Engineer: The target is an MD-2-related lipid-recognition domain-containing protein from Annelida.

Target sequence: VKRVVIPGCETTDICILTRGHNASFEIDFIPSETVSSATAVVHGIIDHIPVPFGIDNPNACVKSGLTCPLEAGKFYTYTTTLFIKEQYPALRLIVKWELQDSAKKDILCILLGAEIR

Starting minibinder: DLLEEFVISELAGEGYPVEFKISGKTATLTVLQDVDNPFVVIYLVIRKALKELQKRGVTEIIVRDKNGNQVERVDLSPQ

Modelled complex:
């Protein structure tokens, strides 16, 4: 992972996720090997427990700024948008965002401190 | 079972009717109403009961929708 850009993360420690609003993510990376498919897998980590968090588009090869296959050593930008639902609790958590290949091996993994407001 | 009853009562008080059963290493959480993403229900169980579930030796929560279909699995084992 070369760079992560999240609008609204102006502070260094915690990204604010506002209920009723979209949160957009950009992740710049260079894959170490050819990637034929990529699946986004998201967890919200609460008290050290990784709780699965469903997203609308887990297929990173479509509508995510990527066209598979990805070439090893080439620069890519993954983009995604997450709607923060009103029914989500106000809480602090760690967001674990993975892109996995068909063997469930990580293409990238980021950990992001977040607070839902 | 007092822990099962506690979880059921607490989640109902938060507006989430559930069934909750502990059997061996597995707790089964059945969400009795439609929810788009069960994350909130799972979060409440963790907030209210994680330590007691772990003391019982529970290592996973199986989450089912109102029709009985498994929709999520939560690993309670330490990482």
């Amino acid at each position: 992972v070369k760079r992560v850009v999240i609008p609204g993360c102006e502070t260094t420690d915690i990204c604010i996720l506002t209920r009723g609003h979209n949160a957009s993510f950009e992740i710049d990376f260079i894959p170490s090997e050819t990637v034929s498919s990529a699946t986004a897998v998201v967890h919200g980590i609460i008290d050290h427990i990784p709780v699965p968090f469903g997203i609308d588009n887990p297929n990173a090869c479509v509508k995510s700024g990527l066209t598979c296959p990805l070439e090893a050593g080439k620069f890519y930008t993954y983009t995604t948008t997450l709607f923060i639902k009103e029914q989500y609790p106000a809480l602090r958590l760690i967001v674990k965002w993975e892109l996995q290949d068909s063997a469930k091996k990580d293409i990238l993994c980021i950990l992001l401190g977040a607070e839902i407001r | 079972d007092l822990l099962e009853e506690f979880v059921i009562s607490e989640l109902a008080g938060e507006g989430y009717p559930v069934e909750f059963k502990i059997s061996g290493k597995t707790a089964t959480l059945t969400v009795l109403q439609d929810v788009d993403n069960p994350f909130v229900v799972i979060y409440l169980v963790i907030r209210k009961a994680l330590k007691e579930l772990q003391k019982r030796g529970v290592t996973e929560i199986i989450v089912r929708d109102k029709n009985g279909n498994q929709v999520e699995r939560v690993d309670l084992s330490p990482q």

Analyst: Every structure and outcome here is a model's prediction, not a measurement.

Engineer: The first trial changes binder aspartate 36 to glutamate and isoleucine 42 to asparagine. Asp36 salt-bridges target Lys85; Ile42 touches target Val51.

Analyst: The predicted effect is neutral, so the start remains the incumbent. Both contacts persist, and glutamate keeps the charge that suits lysine.

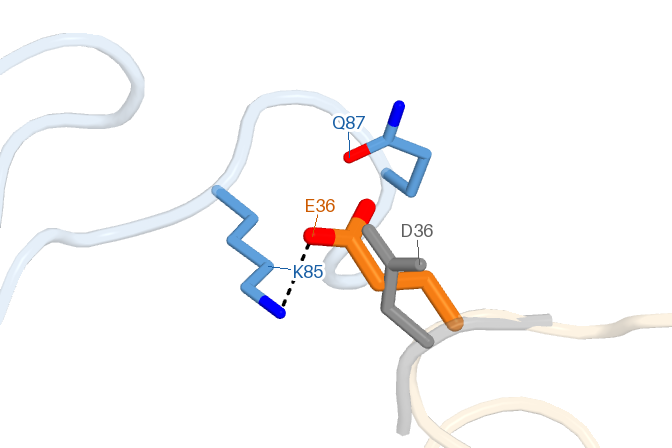
Aspartate 36 to glutamate near target Lys85 and Gln87, with the old side chain gray, the new orange and target residues blue. Each close-up shows one of several predicted models, with close polar atoms joined by dashes; a bond that most other predictions lack is treated as absent in the text.

Engineer: Next come valine 40 to leucine, glutamate 72 to tryptophan, leucine 76 to valine and glutamine 79 to glycine. The first three touch target Tyr88, Pro52 and Ile49 respectively; Gln79 grazes target His48 and Pro50.

Analyst: This comes out behind in the prediction. Leu40 shifts to target Pro89, and Trp72 spreads across target Pro52, Phe53 and Gly54. These contacts don't explain the loss.

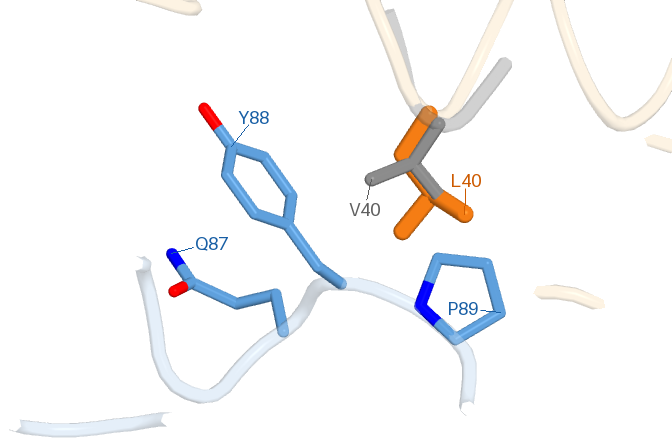
Valine 40 to leucine near target Gln87, Tyr88 and Pro89.

Engineer: What about tyrosine 43 to proline and isoleucine 46 to serine? Tyr43 lies against target Ile46, Pro89 and Leu91, and binder Ile46 against target Ile49.

Analyst: The predicted effect is strongly negative. No reliable complex emerges. Proline probably disrupts the binder's second helix, while serine gives up hydrophobic surface.

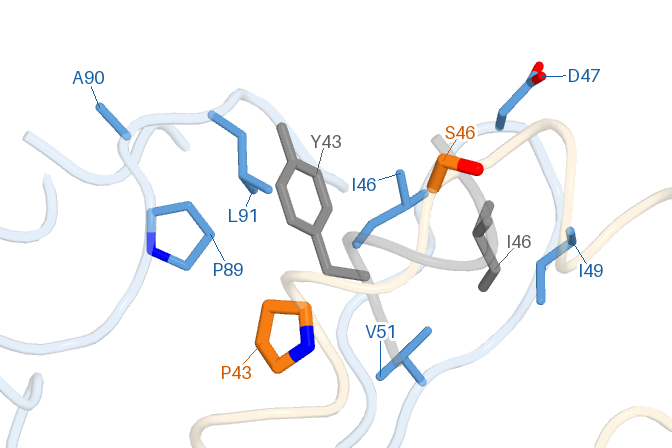
Tyrosine 43 to proline and isoleucine 46 to serine near target Ile46, Ile49 and Pro89.

Engineer: And tyrosine 16 to phenylalanine, asparagine 37 to aspartate, isoleucine 42 to leucine and glutamate 72 to asparagine? In order, the originals graze target Gln87, hydrogen-bond its Gly54 backbone, and touch its Val51 and Pro52.

Analyst: That falls behind in the prediction. Asp37 bonds to target Tyr88 instead, and Asp36 loses its salt bridge. Adjacent negative charges may unsettle this binder loop.

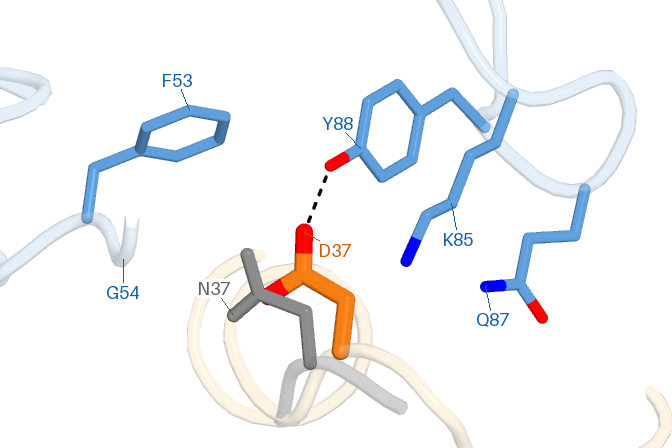
Asparagine 37 to aspartate near target Gly54, Lys85 and Tyr88.

Engineer: Now tyrosine 43 to isoleucine and leucine 50 to lysine. Tyr43 covers target Ile46, Pro89 and Leu91; Leu50 meets target Ile49.

Analyst: It comes out level in the prediction, and the incumbent stays. Ile43 keeps those partners, suggesting the ring is dispensable. Lys50 adds a salt bridge to target Asp47, with no net benefit.

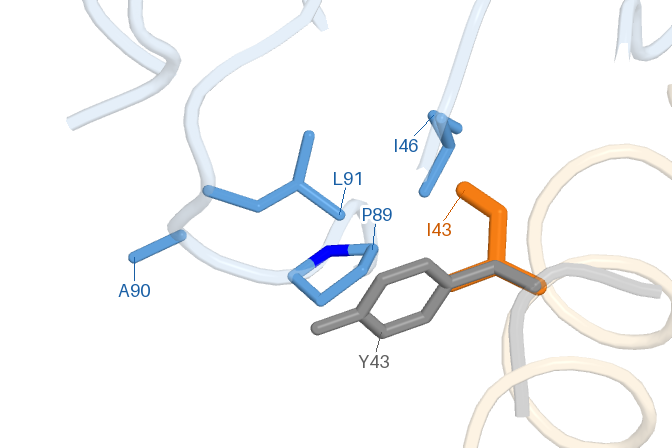
Tyrosine 43 to isoleucine near target Ile46, Pro89 and Leu91.

Engineer: How about valine 40 to threonine and tyrosine 43 to glutamine? Val40 rests on target Tyr88, and Tyr43 on that same hydrophobic patch.

Analyst: The predicted effect is positive, making this the incumbent. Thr40 only brushes the target, and Gln43 keeps just target Pro89, but binder Phe39 gains target Pro52 and Pro89. Together, the edits may let that ring settle better.

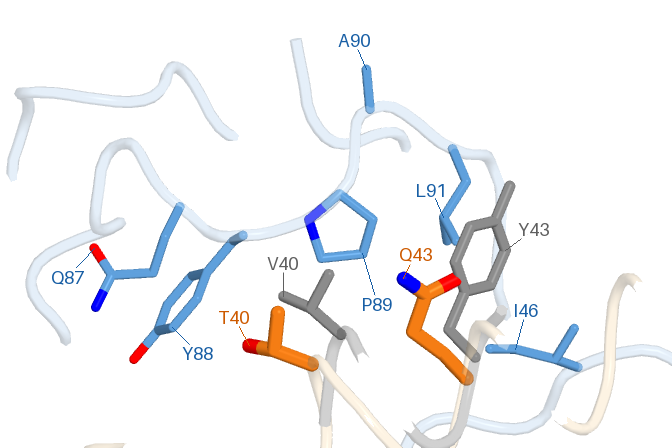
Tyrosine 43 to glutamine and valine 40 to threonine near target Tyr88, Pro89 and Leu91.

Engineer: Then glutamine 43 to tyrosine and glutamine 54 to arginine? Gln43 touches target Pro89; Gln54 skims target Ile49.

Analyst: The pair comes out behind in the prediction. Tyr43 regains its old partners, while Phe39 loses target Pro52. Bulk at 43 may displace Phe39, though that edit isn't isolated.

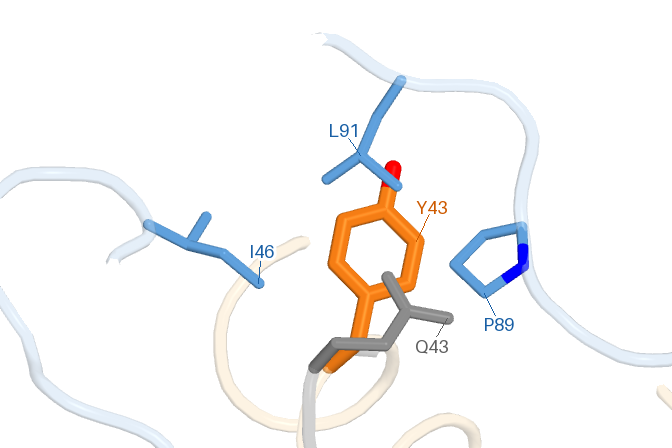
Glutamine 43 to tyrosine near target Ile46, Pro89 and Leu91.

Engineer: Take phenylalanine 39 to glutamine, isoleucine 42 to tyrosine, arginine 47 to leucine and glutamate 72 to lysine. Phe39 nestles among target Gly44, Ile46, Val51, Pro52, Phe53, Pro89 and Leu93. The others touch target Val51, Leu91 and Pro52 respectively.

Analyst: They land far behind in the prediction, with no dependable placement. A polar residue in that hydrophobic pocket is one plausible cause.

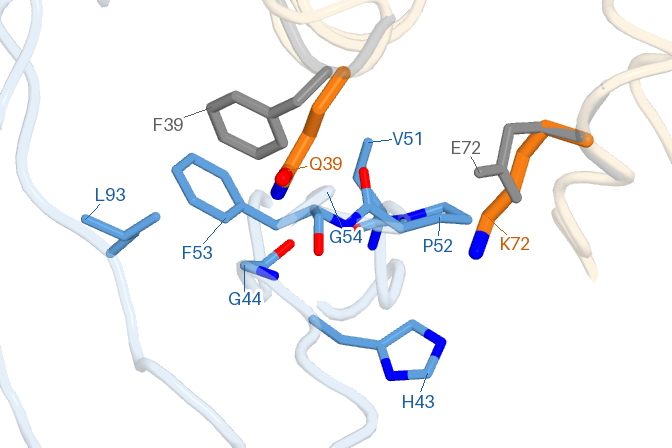
Phenylalanine 39 to glutamine and glutamate 72 to lysine, overlaid on the earlier pose, near target Val51, Pro52 and Phe53.

Engineer: What of threonine 40 to proline with glutamine 43 to tyrosine? Thr40 brushes target Gln87 and Tyr88; Gln43 meets target Pro89.

Analyst: Here the predicted effect is sharply negative. Pro40 touches target Gln87, and Phe39 loses target Gly44 and Pro52. Proline may distort the helix, compounding tyrosine's bulk.

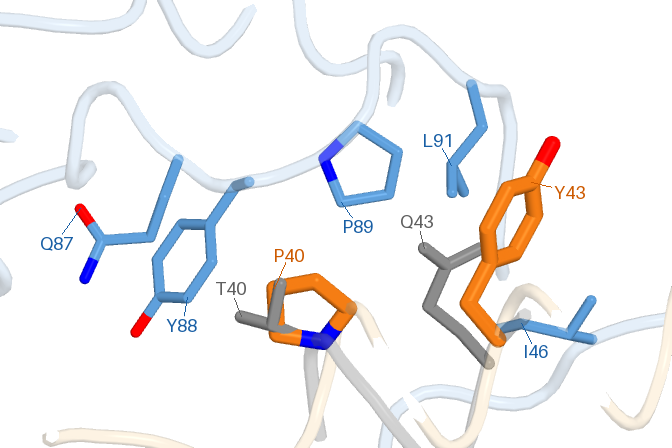
Glutamine 43 to tyrosine and threonine 40 to proline near target Gln87, Tyr88 and Pro89.

Engineer: Next are aspartate 36 to tyrosine, phenylalanine 39 to isoleucine, arginine 47 to tyrosine and glutamate 72 to leucine. The originals engage the target's Lys85, pocket, Leu91 and Pro52 respectively.

Analyst: This trial comes out far behind in the prediction. The binder has no trustworthy position. Hydrophobicity without the ring may be insufficient at 39, but the salt-bridging charge also goes.

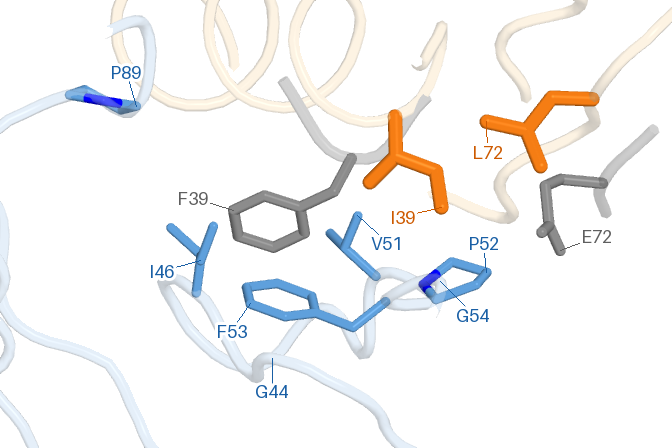
Phenylalanine 39 to isoleucine and glutamate 72 to leucine near target Val51, Pro52 and Phe53.

Engineer: And glutamine 70 to glutamate with leucine 76 to isoleucine, both in loops? Gln70 has no lasting target contact; Leu76 touches target Ile49.

Analyst: The predicted effect is negligible, so neither is kept. Ile76, similarly hydrophobic, preserves that contact.

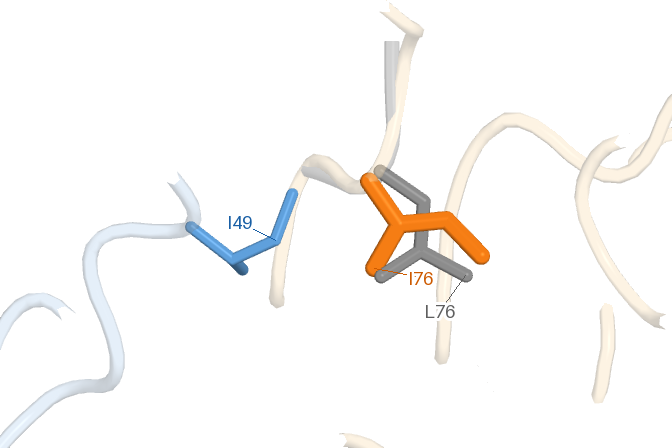
Leucine 76 to isoleucine beside target Ile49.

Engineer: Consider asparagine 37 to aspartate, phenylalanine 39 to proline, glutamine 43 to tyrosine and leucine 50 to arginine. These positions meet the target's Gly54, pocket, Pro89 and Ile49 respectively.

Analyst: The predicted effect is heavily negative, and no credible docking results. Proline at 39 could both vacate the pocket and disturb the helix, though the other edits may contribute.

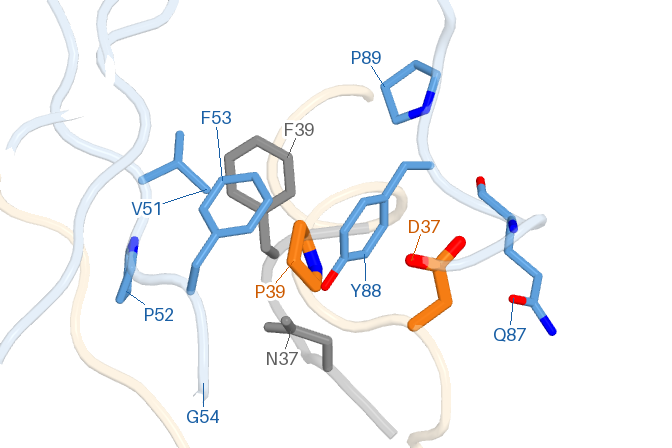
Phenylalanine 39 to proline and asparagine 37 to aspartate near target Phe53, Gly54 and Tyr88.

Engineer: What about threonine 26 to lysine and phenylalanine 39 to glycine? Thr26, on a strand, has no regular target partner; Phe39 fills the pocket.

Analyst: That ends up far behind in the prediction, without a reliable complex. Since position 26 lies outside the interface, losing the ring is the likelier cause.

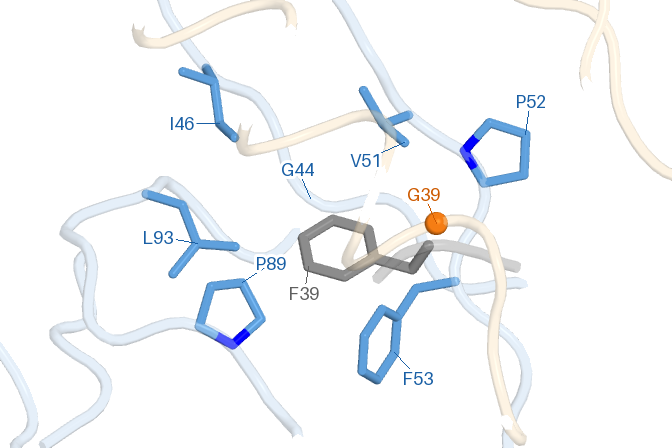
Phenylalanine 39 to glycine near target Ile46, Val51, Phe53 and Leu93.

Engineer: Now asparagine 37 to serine, phenylalanine 39 to isoleucine, threonine 40 to tyrosine and arginine 47 to methionine. The originals hold target Gly54, fill its pocket, brush its Gln87 and Tyr88, and touch its Leu91.

Analyst: The predicted effect is severely negative. Placement is uncertain, as in the other trials removing the ring at 39, although no edit is isolated here.

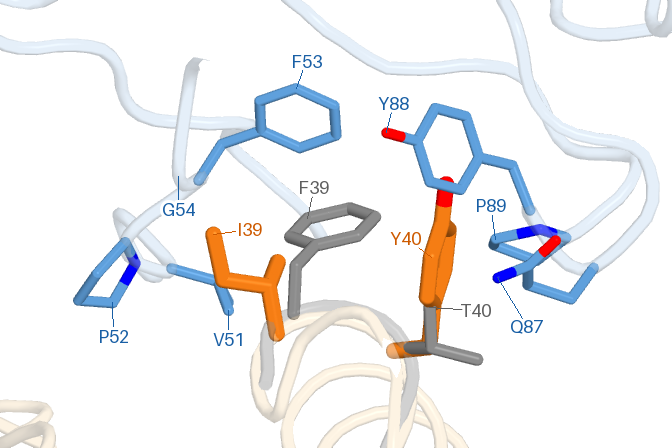
Phenylalanine 39 to isoleucine and threonine 40 to tyrosine, overlaid on the earlier pose, near target Phe53, Tyr88 and Pro89.

Engineer: How do phenylalanine 39 to tyrosine and leucine 76 to isoleucine fare? Phe39 occupies the pocket; Leu76 touches target Ile49.

Analyst: They come out far behind in the prediction. Tyr39 stays in the pocket but loses target Pro52, Pro89 and Leu93. Ile76 appears harmless in its earlier trial, so the added hydroxyl probably fits poorly in these nonpolar surroundings.

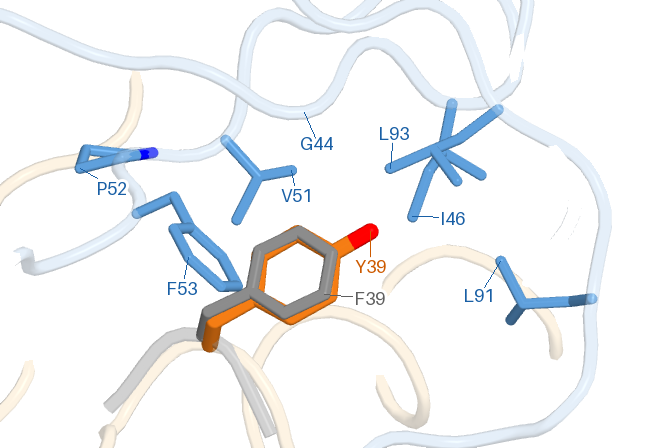
Phenylalanine 39 to tyrosine near target Gly44, Ile46, Phe53 and Leu93.

Engineer: And arginine 47 to leucine with glutamate 72 to aspartate? Arg47 leans on target Leu91, and Glu72 on target Pro52.

Analyst: The predicted effect is negative. Asp72 keeps its partner, but Leu47 only skims target Ile46 and Leu91, so arginine's reach may matter.

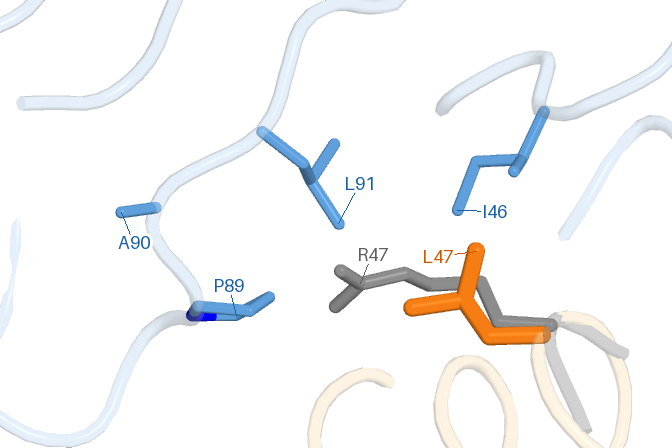
Arginine 47 to leucine near target Ile46 and Leu91.

Engineer: Next come proline 17 to asparagine, arginine 73 to tyrosine, leucine 76 to isoleucine and serine 77 to arginine. Pro17 and Ser77 lack stable target contacts, Arg73 grazes target Pro52, and Leu76 touches target Ile49.

Analyst: This comes out ahead in the prediction and becomes the incumbent. Tyr73 and Ile76 keep those contacts, Arg77 brushes target Ile49, and Asp36 now also rests against target Lys85. Such small shifts don't explain the gain.

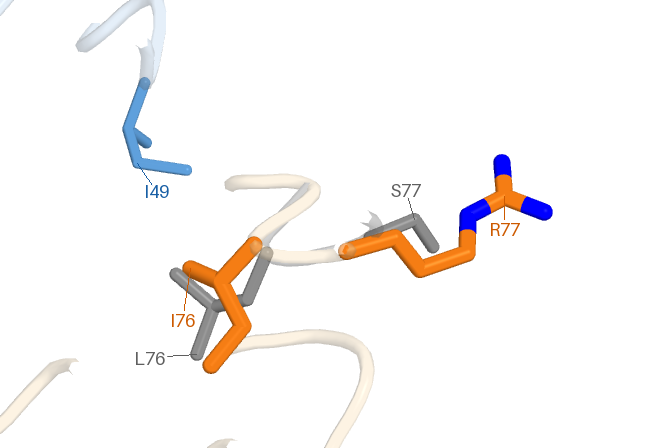
Leucine 76 to isoleucine and serine 77 to arginine beside target Ile49.

Engineer: What about asparagine 37 to aspartate and glutamine 54 to glutamate? Asn37 bonds to the backbone of target Gly54; binder Gln54 skims target Ile49.

Analyst: It falls behind in the prediction. Asp37 keeps that bond and adds one to target Tyr88, but Asp36 loses its salt bridge, and Glu54 has no consistent partner. Neighboring acids may again be responsible.

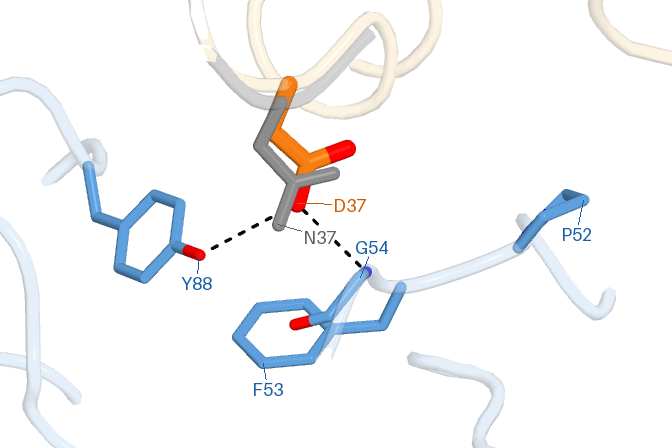
Asparagine 37 to aspartate near target Gly54 and Tyr88.

Engineer: Which design is best overall?

Analyst: The incumbent, which comes out far ahead of the start in the prediction, with a confidently modelled interface. It carries the new Asn17, Thr40, Gln43, Tyr73, Ile76 and Arg77.

Final sequence: DLLEEFVISELAGEGYNVEFKISGKTATLTVLQDVDNPFTVIQLVIRKALKELQKRGVTEIIVRDKNGNQVEYVDIRPQ

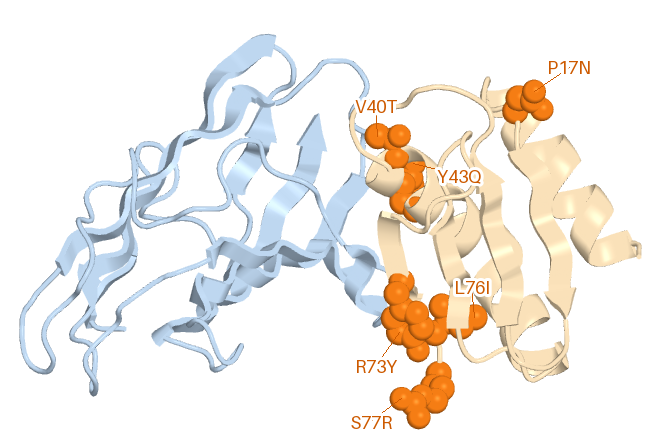
The final complex, with the target pale blue, the binder pale orange and side chains differing from the start as orange spheres.

Engineer: What does this target want from a binder?

Analyst: Above all, the predictions favor phenylalanine at binder position 39, in the pocket around target Ile46, Val51, Phe53 and Leu93. Aliphatic side chains at binder 42, 46, 50 and 76 cover target Val51 and Ile49, though 42 and 50 tolerate polar replacements. Long side chains at 47 and 72 reach target Leu91 and Pro52.

They also favor an acid at 36 facing target Lys85, neutral asparagine at 37 for the target's Gly54 backbone, and threonine at 40 paired with glutamine at 43. They disfavor variants that replace Phe39, even with tyrosine, put proline in the contact helix, or place aspartate at 37.